Client: The target is a secreted protein, or one domain of it: MTCRLAKWRVRLHVERTRHVDCSAPDPSGALDDAYEYDIYRFVDGERCLIARSYIDTPREAHFLSMEIAGKSRLLKDADLLDPLWLFAQAQLRREGKLQLCWLSGRDNGYEPVPADSTSLE
The starting antibody Fv is: VH: EVQLVQSGAEVKKPGSSVKVSCKASGYTLSDYGISWVRQAPGQGLEWMGVINLSFGIINYAQKFQGRVTITADESTSTAYMELSSLRSEDTAVYYCARGLPHSPHDLGYWGQGTLVTVSS VL: NFMLTQPHSVSESPGKTVTISCTRSSGKIERLGAQWYQQRPGSAPTTVIYEDSFRPSGVPDRFSGSIDSSSNSASLTISGLKTEDEADYYCQSVADYVIYLVFGGGTKLTVL

Folding the sequences together gives this model.
Amino acid sequence: MTCRLAKWRVRLHVERTRHVDCSAPDPSGALDDAYEYDIYRFVDGERCLIARSYIDTPREAHFLSMEIAGKSRLLKDADLLDPLWLFAQAQLRREGKLQLCWLSGRDNGYEPVPADSTSLE
Amino acid sequence: EVQLVQSGAEVKKPGSSVKVSCKASGYTLSDYGISWVRQAPGQGLEWMGVINLSFGIINYAQKFQGRVTITADESTSTAYMELSSLRSEDTAVYYCARGLPHSPHDLGYWGQGTLVTVSS
Amino acid sequence: NFMLTQPHSVSESPGKTVTISCTRSSGKIERLGAQWYQQRPGSAPTTVIYEDSFRPSGVPDRFSGSIDSSSNSASLTISGLKTEDEADYYCQSVADYVIYLVFGGGTKLTVL
């Protein structure tokens, strides 16, 4: 039993789907890999936070995008303070995903999720 | 239906304190942050602070730090704002407000407001 | 600390279009977002735009919001102005790294 889940409203939930993609050969040689990963959809009404975790790196998860009222957008700095984001972090950490990054929309791609003094403990 | 119902108007002397209540109905109080916003006569909106019980969050605007205390009581579904060391410039309508389900950074539901008049 | 700067007043005729600006003094408004509120005299504010450009249920589509990254500003645009749109309008944004809300100074819209 997880005490943190007992505090969340019923409208908050997680949907997880398993995906398998095959890689295309690269220009310098053939690469025949299958990439297997989970997609997490963390849902609060019409807001949905999307994350991905590859099976071969099970301690990692990456936040990818936000969907609001059916429209997808890139993540931005204000999202780090969203209660939905805090809920999602707690869920992923409970599953052993301790290496969290996010696709910030800045030129350097993924950034580590910052230490958060408002995190659930 | 979400409702925020505030306590009635108050007349206070300088140097005293006021405690305004905000009774929430139609939702579970701890599920959303409650902000307090004031508006002096003829002036704009001024954010005072927020409480969010589920996340253990209490933050105050720097201007009010040391004079404001925001609390909440889940058992009565009521949030409170207490402002101490009142001055005449604290005369204002005080609002409690809660966010919309779609947006954590907006204030989508507002109480009716509580006029606090500070005069000698 | 940051400020949101709005014009003090704007006016326009019924049926026309008005735009109210909101300039953020520090931190990128495109990263931190903007909300817009309408306040009629004697009433509490109501949200007309959240998350830059989204309308709550019941807000007519003649209200629209936008962000201009180059000027670090948000705008509220009201087309097909009606006399009932006469009100005070406030923008609002959130601080970097801490839950702290700031309102603009407000704009009085007059519909003549």
Where do they meet?

Consultant: The site centres on target residues 73 to 87, where charged Arg73, Lys76, Asp77, Asp79 and Asp82 mingle with nonpolar Ala78, Leu81 and Pro83. Target residues 8 to 12 and 44 to 47 also contribute. Numbering is sequential along each chain, with no antibody scheme. Every structure and outcome here is computed, not measured.

Client: The start is our first template. Heavy-chain Pro104, in CDR-H3, rests against target Arg47, Asp82 and Pro83. Imagine changing only proline 104 to arginine. How does affinity compare?

Consultant: Predicted affinity is lower, so the template stands. No reliable pose emerges, though a long cation may sit poorly beside target Arg47.

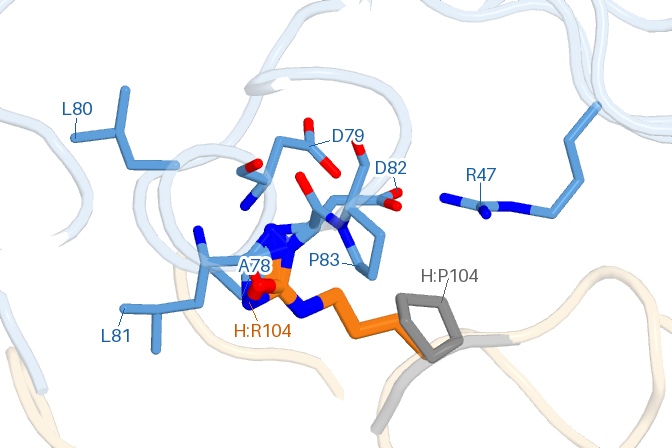
Heavy-chain proline 104 (gray) to arginine (orange), with target Arg47, Asp82 and Pro83 (blue). Only one of the repeated predictions is pictured each time, with dashes for its possible hydrogen bonds; a bond that most other predictions lack is treated as absent in the text.

Client: The next trial combines heavy-chain proline 101 to tyrosine, proline 104 to glutamine and histidine 105 to arginine. Heavy-chain Pro101 has a backbone hydrogen bond to target Arg47, and the histidine touches target Ala78 and Leu81. Should I worry about binding?

Consultant: No, it is predicted to improve greatly, and this becomes the template. The tyrosine lies along target residues 44 to 47, the glutamine meets target Pro83, and the arginine forms salt bridges with target Asp79 and Asp82. Broader packing and charge pairing probably help, but this trial cannot divide the credit.

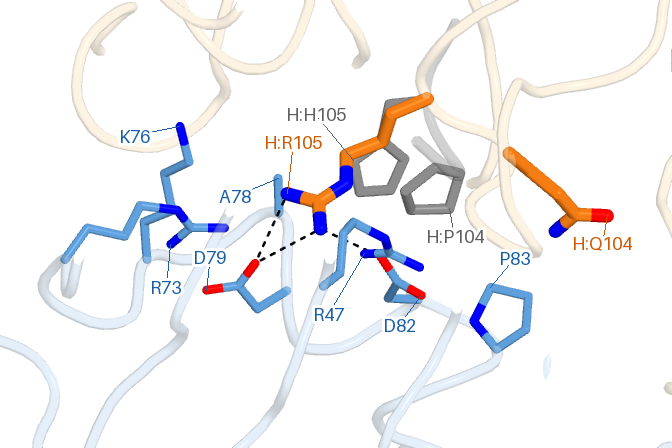
Heavy-chain histidine 105 to arginine and proline 104 to glutamine, with target Asp79, Asp82 and Pro83.

Client: Heavy-chain Ser103 grazes target Asp44, Arg47, Asp82 and Pro83. Does serine 103 to lysine reduce binding?

Consultant: Yes, predicted binding falls sharply. The pose is uncertain, but lysine likely needs more room than this spot offers, despite the nearby acids.

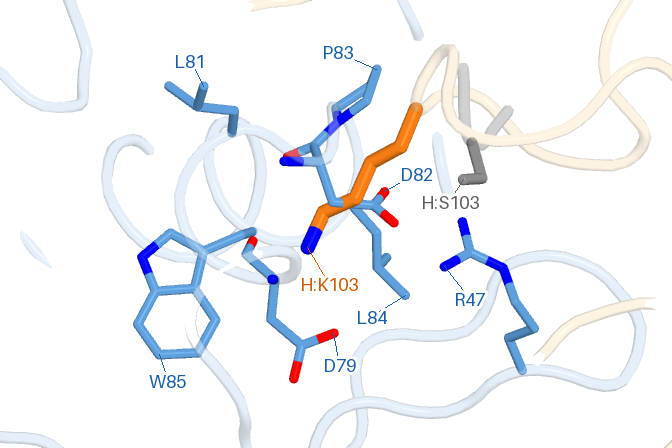
Heavy-chain serine 103 to lysine, overlaid on the template's pose, with target Arg47, Asp82 and Pro83.

Client: Heavy-chain Asn52 skims target Pro83, while heavy-chain His102 touches target Leu12 and Asp44. Are heavy-chain asparagine 52 to serine, histidine 102 to serine and arginine 105 to phenylalanine tolerated together?

Consultant: No, modelled affinity drops. Heavy-chain Ser52 has no stable contact, and heavy-chain Ser102 still hydrogen-bonds to target Asp44 but leaves Leu12. The phenylalanine lies against target Ala78, Leu81 and Asp82 without arginine's salt bridges, a plausible cost that isn't isolated here.

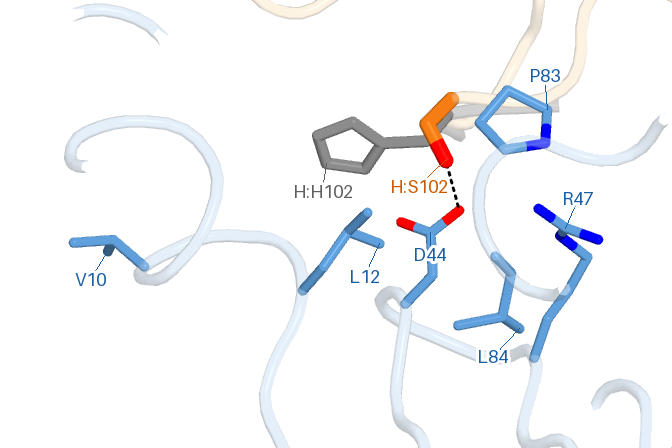
Heavy-chain histidine 102 to serine, with target Leu12 and Asp44.

Client: Heavy-chain Asp31, in CDR-H1, brushes target Arg9 and Val10. Is the aspartate 31 to asparagine variant tighter or looser?

Consultant: Neither; predicted affinity roughly matches the template, which stays. The asparagine finds no lasting partner, suggesting that this peripheral charge matters little.

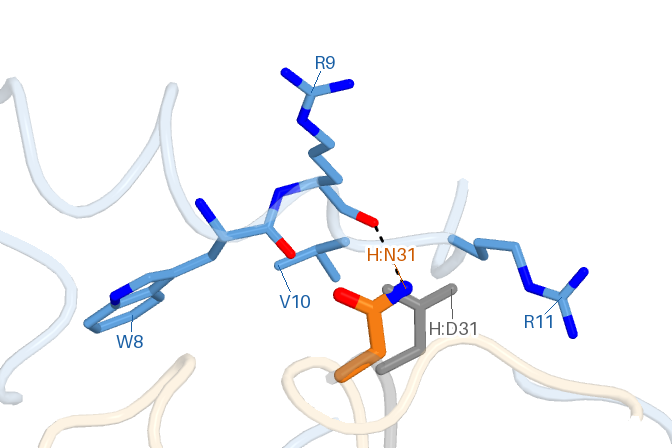
Heavy-chain aspartate 31 to asparagine, with target Arg9 and Val10.

Client: Heavy-chain Ile58 just reaches target Glu121. Light-chain Arg31 pairs with target Asp77, and light-chain Glu51 with target Arg73 and Lys76. How does affinity compare after heavy-chain isoleucine 58 to threonine plus light-chain arginine 31 to aspartate and glutamate 51 to arginine?

Consultant: It is predicted to be far lower, with no dependable pose. Both reversals would put like charges where salt bridges stand, so repulsion is a reasonable inference, though no single mutation can be blamed.

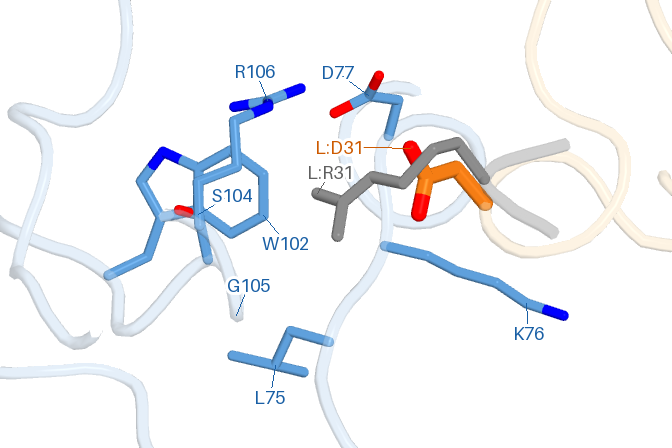
Light-chain arginine 31 to aspartate, overlaid on the template's pose, with target Lys76, Asp77 and Arg106.

Client: Light-chain Asp96, in CDR-L3, sits near target Asp77. Is aspartate 96 to arginine cause for concern?

Consultant: No, it is expected to enhance binding, and it joins the template. The arginine leans on target Asp77 and forms a salt bridge. Turning repulsion into attraction apparently outweighs having target Arg106 nearby.

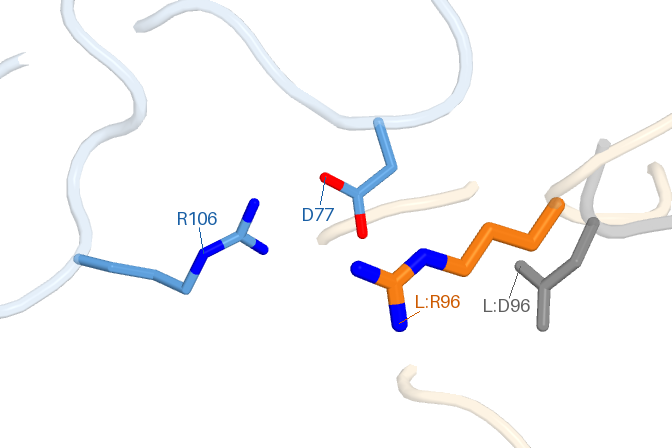
Light-chain aspartate 96 to arginine, with target Asp77 and Arg106.

Client: Light-chain Gly33, in CDR-L1, makes faint contact with target Lys76. Does glycine 33 to tyrosine weaken binding?

Consultant: Yes, the predicted loss is large. The tyrosine presses on target Lys76 and Ala78 and hydrogen-bonds to Asp79, but heavy-chain Arg105 loses its salt bridge to that aspartate. The ring seems to displace a more valuable interaction.

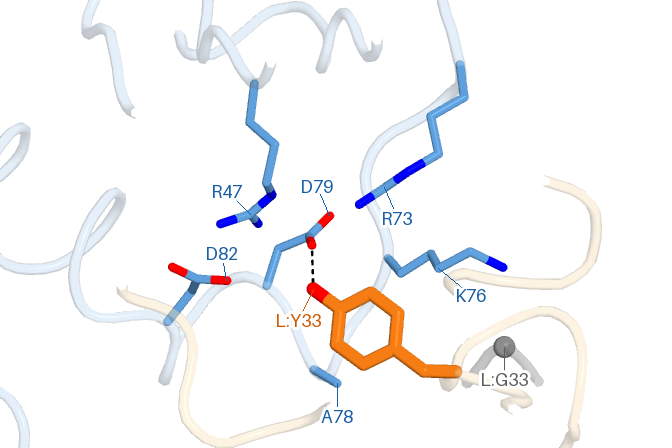
Light-chain glycine 33 to tyrosine, with target Lys76, Ala78 and Asp79.

Client: Heavy-chain Tyr101 covers target Asp44 through Arg47. Is tyrosine 101 to isoleucine tolerated?

Consultant: No, computed affinity declines. Isoleucine reaches only target Arg47, and neighbouring heavy-chain His102 loses its backbone hydrogen bond to target Asp44. The broad ring probably both covers this stretch and steadies CDR-H3.

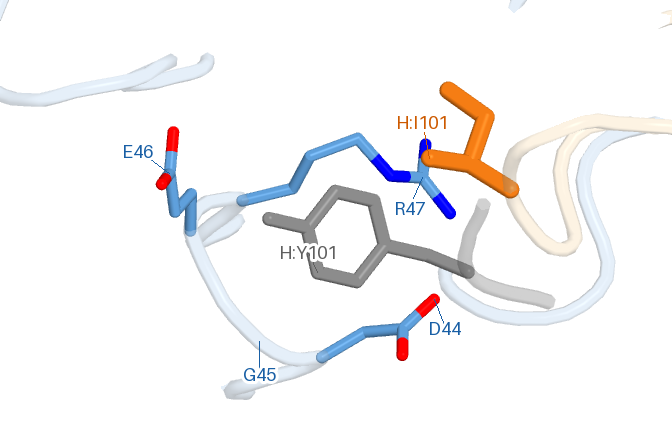
Heavy-chain tyrosine 101 to isoleucine, with target Asp44, Gly45, Glu46 and Arg47.

Client: Heavy-chain Gly26, in CDR-H1, lightly touches target Trp8. Does glycine 26 to asparagine make a tighter or looser binder?

Consultant: Tighter, by prediction, and the mutation enters the template. The asparagine holds no consistent target contact, and light-chain Glu51 loses a salt bridge to target Arg47, so the contacts don't explain the gain.

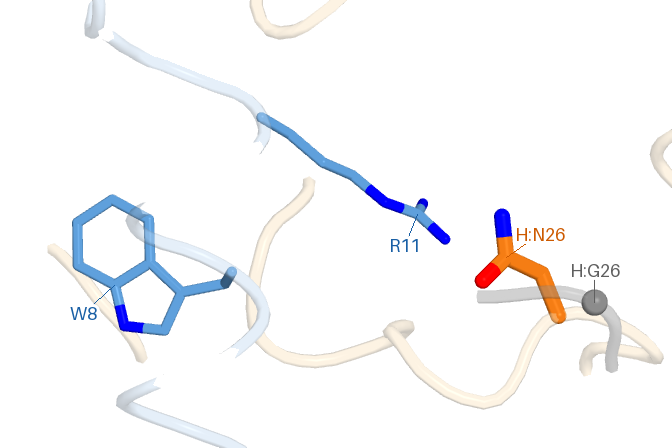
Heavy-chain glycine 26 to asparagine, with target Trp8 and Arg11.

Client: Heavy-chain His102 now contacts target Arg11, Leu12 and Asp44, heavy-chain Gln104 meets target Pro83, and light-chain Tyr97 grazes target Leu81 and Glu121. Imagine heavy-chain histidine 102 to serine and glutamine 104 to leucine, with light-chain tyrosine 97 to glycine. How does that compare?

Consultant: Predicted affinity is comparable, so the template is unchanged. The serine hydrogen-bonds to target Asp44 and Arg47, the leucine keeps target Pro83, and the glycine remains marginal. Preserving those interactions may be enough.

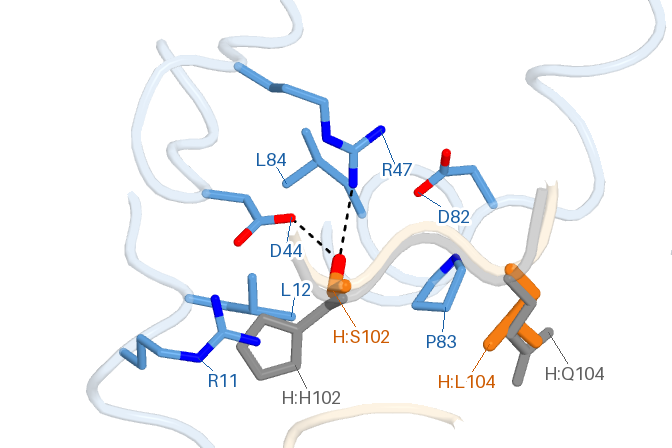
Heavy-chain histidine 102 to serine and glutamine 104 to leucine, with target Asp44, Arg47 and Pro83.

Client: Light-chain Val94, in CDR-L3, scarcely reaches target Ala78. Should valine 94 to tryptophan worry me?

Consultant: Yes, binding is predicted to worsen. Tryptophan settles against target Ala78, but light-chain Arg31 loses its packing against target Lys76, suggesting that the bulk disturbs its neighbours.

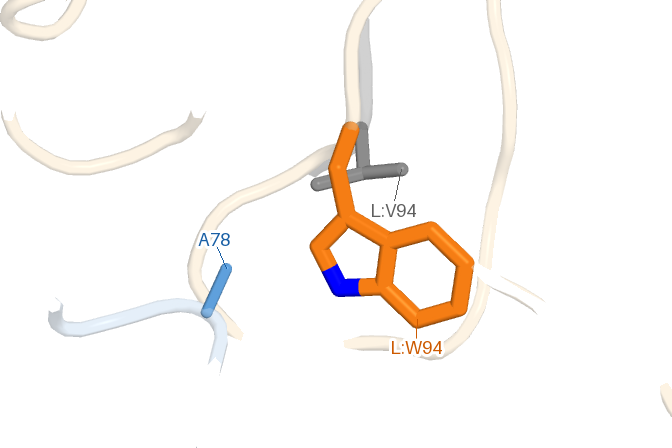
Light-chain valine 94 to tryptophan, with target Ala78.

Client: Heavy-chain Ser54, in CDR-H2, has no regular target partner. Does serine 54 to lysine reduce binding?

Consultant: No, modelled binding holds, and the template stays. Lysine finds no partner either, probably remaining in solvent.

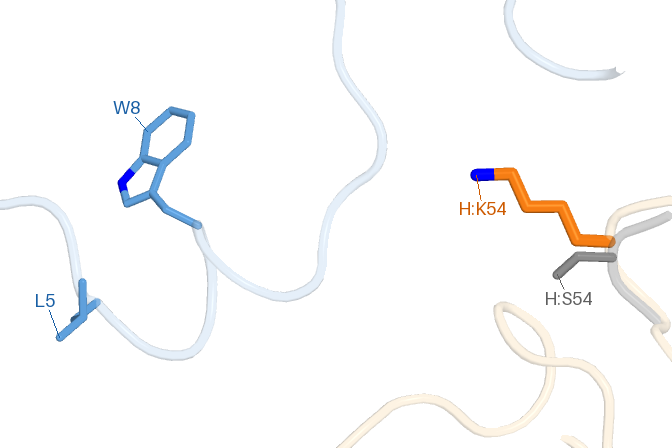
Heavy-chain serine 54 to lysine, with target Leu5 and Trp8.

Client: Heavy-chain Asn52 skims target Pro83, and light-chain Glu30 skims target Lys76. Are heavy-chain asparagine 52 to methionine and serine 54 to phenylalanine tolerated alongside light-chain glutamate 30 to aspartate?

Consultant: No, predicted affinity falls. The methionine nestles against target Pro83 and the phenylalanine against target Val10, while the aspartate stays peripheral. These added contacts leave the loss unexplained.

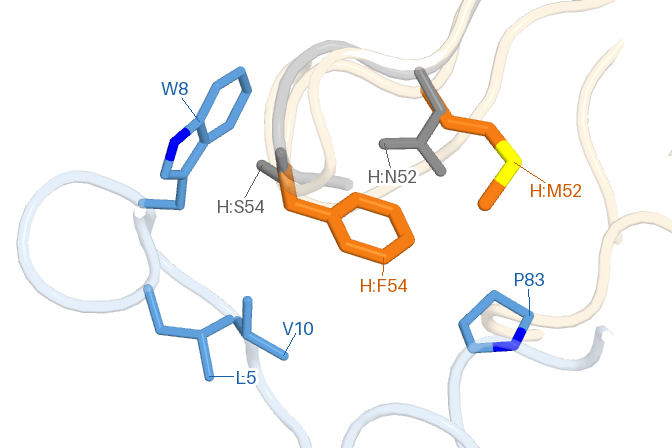
Heavy-chain serine 54 to phenylalanine and asparagine 52 to methionine, with target Val10 and Pro83.

Client: Heavy-chain Thr28, in CDR-H1, makes no persistent target contact. Is the threonine 28 to tyrosine variant tighter or looser?

Consultant: Neither; expected affinity is about the same, and the threonine stays. The ring rests on target Arg9, an edge contact that apparently adds little.

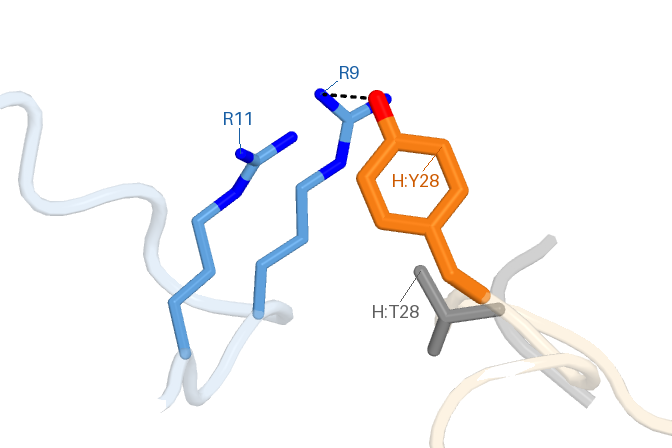
Heavy-chain threonine 28 to tyrosine, with target Arg9 and Arg11.

Client: Consider heavy-chain histidine 102 to glycine with light-chain glutamate 51 to glutamine and arginine 96 to valine. The histidine bonds to target Asp44, the glutamate to target Arg73 and Lys76, and the arginine to target Asp77. How does affinity compare?

Consultant: The prediction is far lower, and no trustworthy pose results. Removing salt bridges while making CDR-H3 more flexible could account for it, though the effects can't be separated.

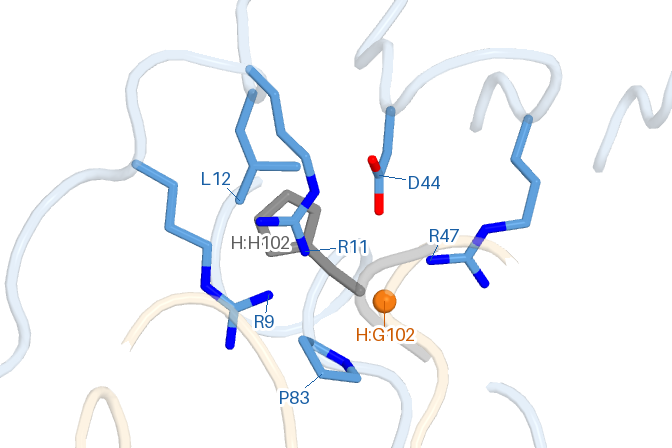
Heavy-chain histidine 102 to glycine, with target Arg11, Leu12 and Asp44.

Client: Which design ranks best overall?

Consultant: The template carrying heavy-chain Asn26, Tyr101, Gln104 and Arg105 with light-chain Arg96. It is predicted to bind far better than the start, with a confidently modelled interface. Its sequence is: VH: EVQLVQSGAEVKKPGSSVKVSCKASNYTLSDYGISWVRQAPGQGLEWMGVINLSFGIINYAQKFQGRVTITADESTSTAYMELSSLRSEDTAVYYCARGLYHSQRDLGYWGQGTLVTVSS VL: NFMLTQPHSVSESPGKTVTISCTRSSGKIERLGAQWYQQRPGSAPTTVIYEDSFRPSGVPDRFSGSIDSSSNSASLTISGLKTEDEADYYCQSVARYVIYLVFGGGTKLTVL

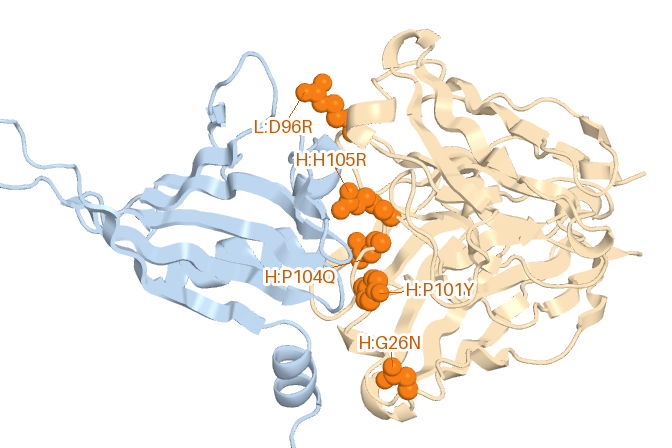
The final complex, with the target pale blue, the binder pale orange and side chains that differ from the start as orange spheres.

Client: So what does this target want from a binder?

Consultant: The predictions favor matched charges: heavy-chain Arg105 against target Asp79 and Asp82, light-chain Arg31 and Arg96 against target Asp77, and light-chain Glu51 and Asp52 around target Lys76. In CDR-H3 they favor a broad aromatic at 101, a hydrogen-bonding partner for target Asp44 at 102, a small residue at 103, and an uncharged one such as glutamine or leucine at 104. Heavy-chain Phe55 and light-chain Ile99 supply nonpolar contact with target Pro83 and Leu81 respectively. Heavy-chain Asn26 is favored for unclear reasons, while the single mutations at heavy-chain 28, 31 and 54 matter little.

They disfavor stripping or reversing the paired charges, long cations at heavy-chain 103 or 104, and bulky rings at light-chain 33 or 94, where new contacts appear to come at the expense of existing ones.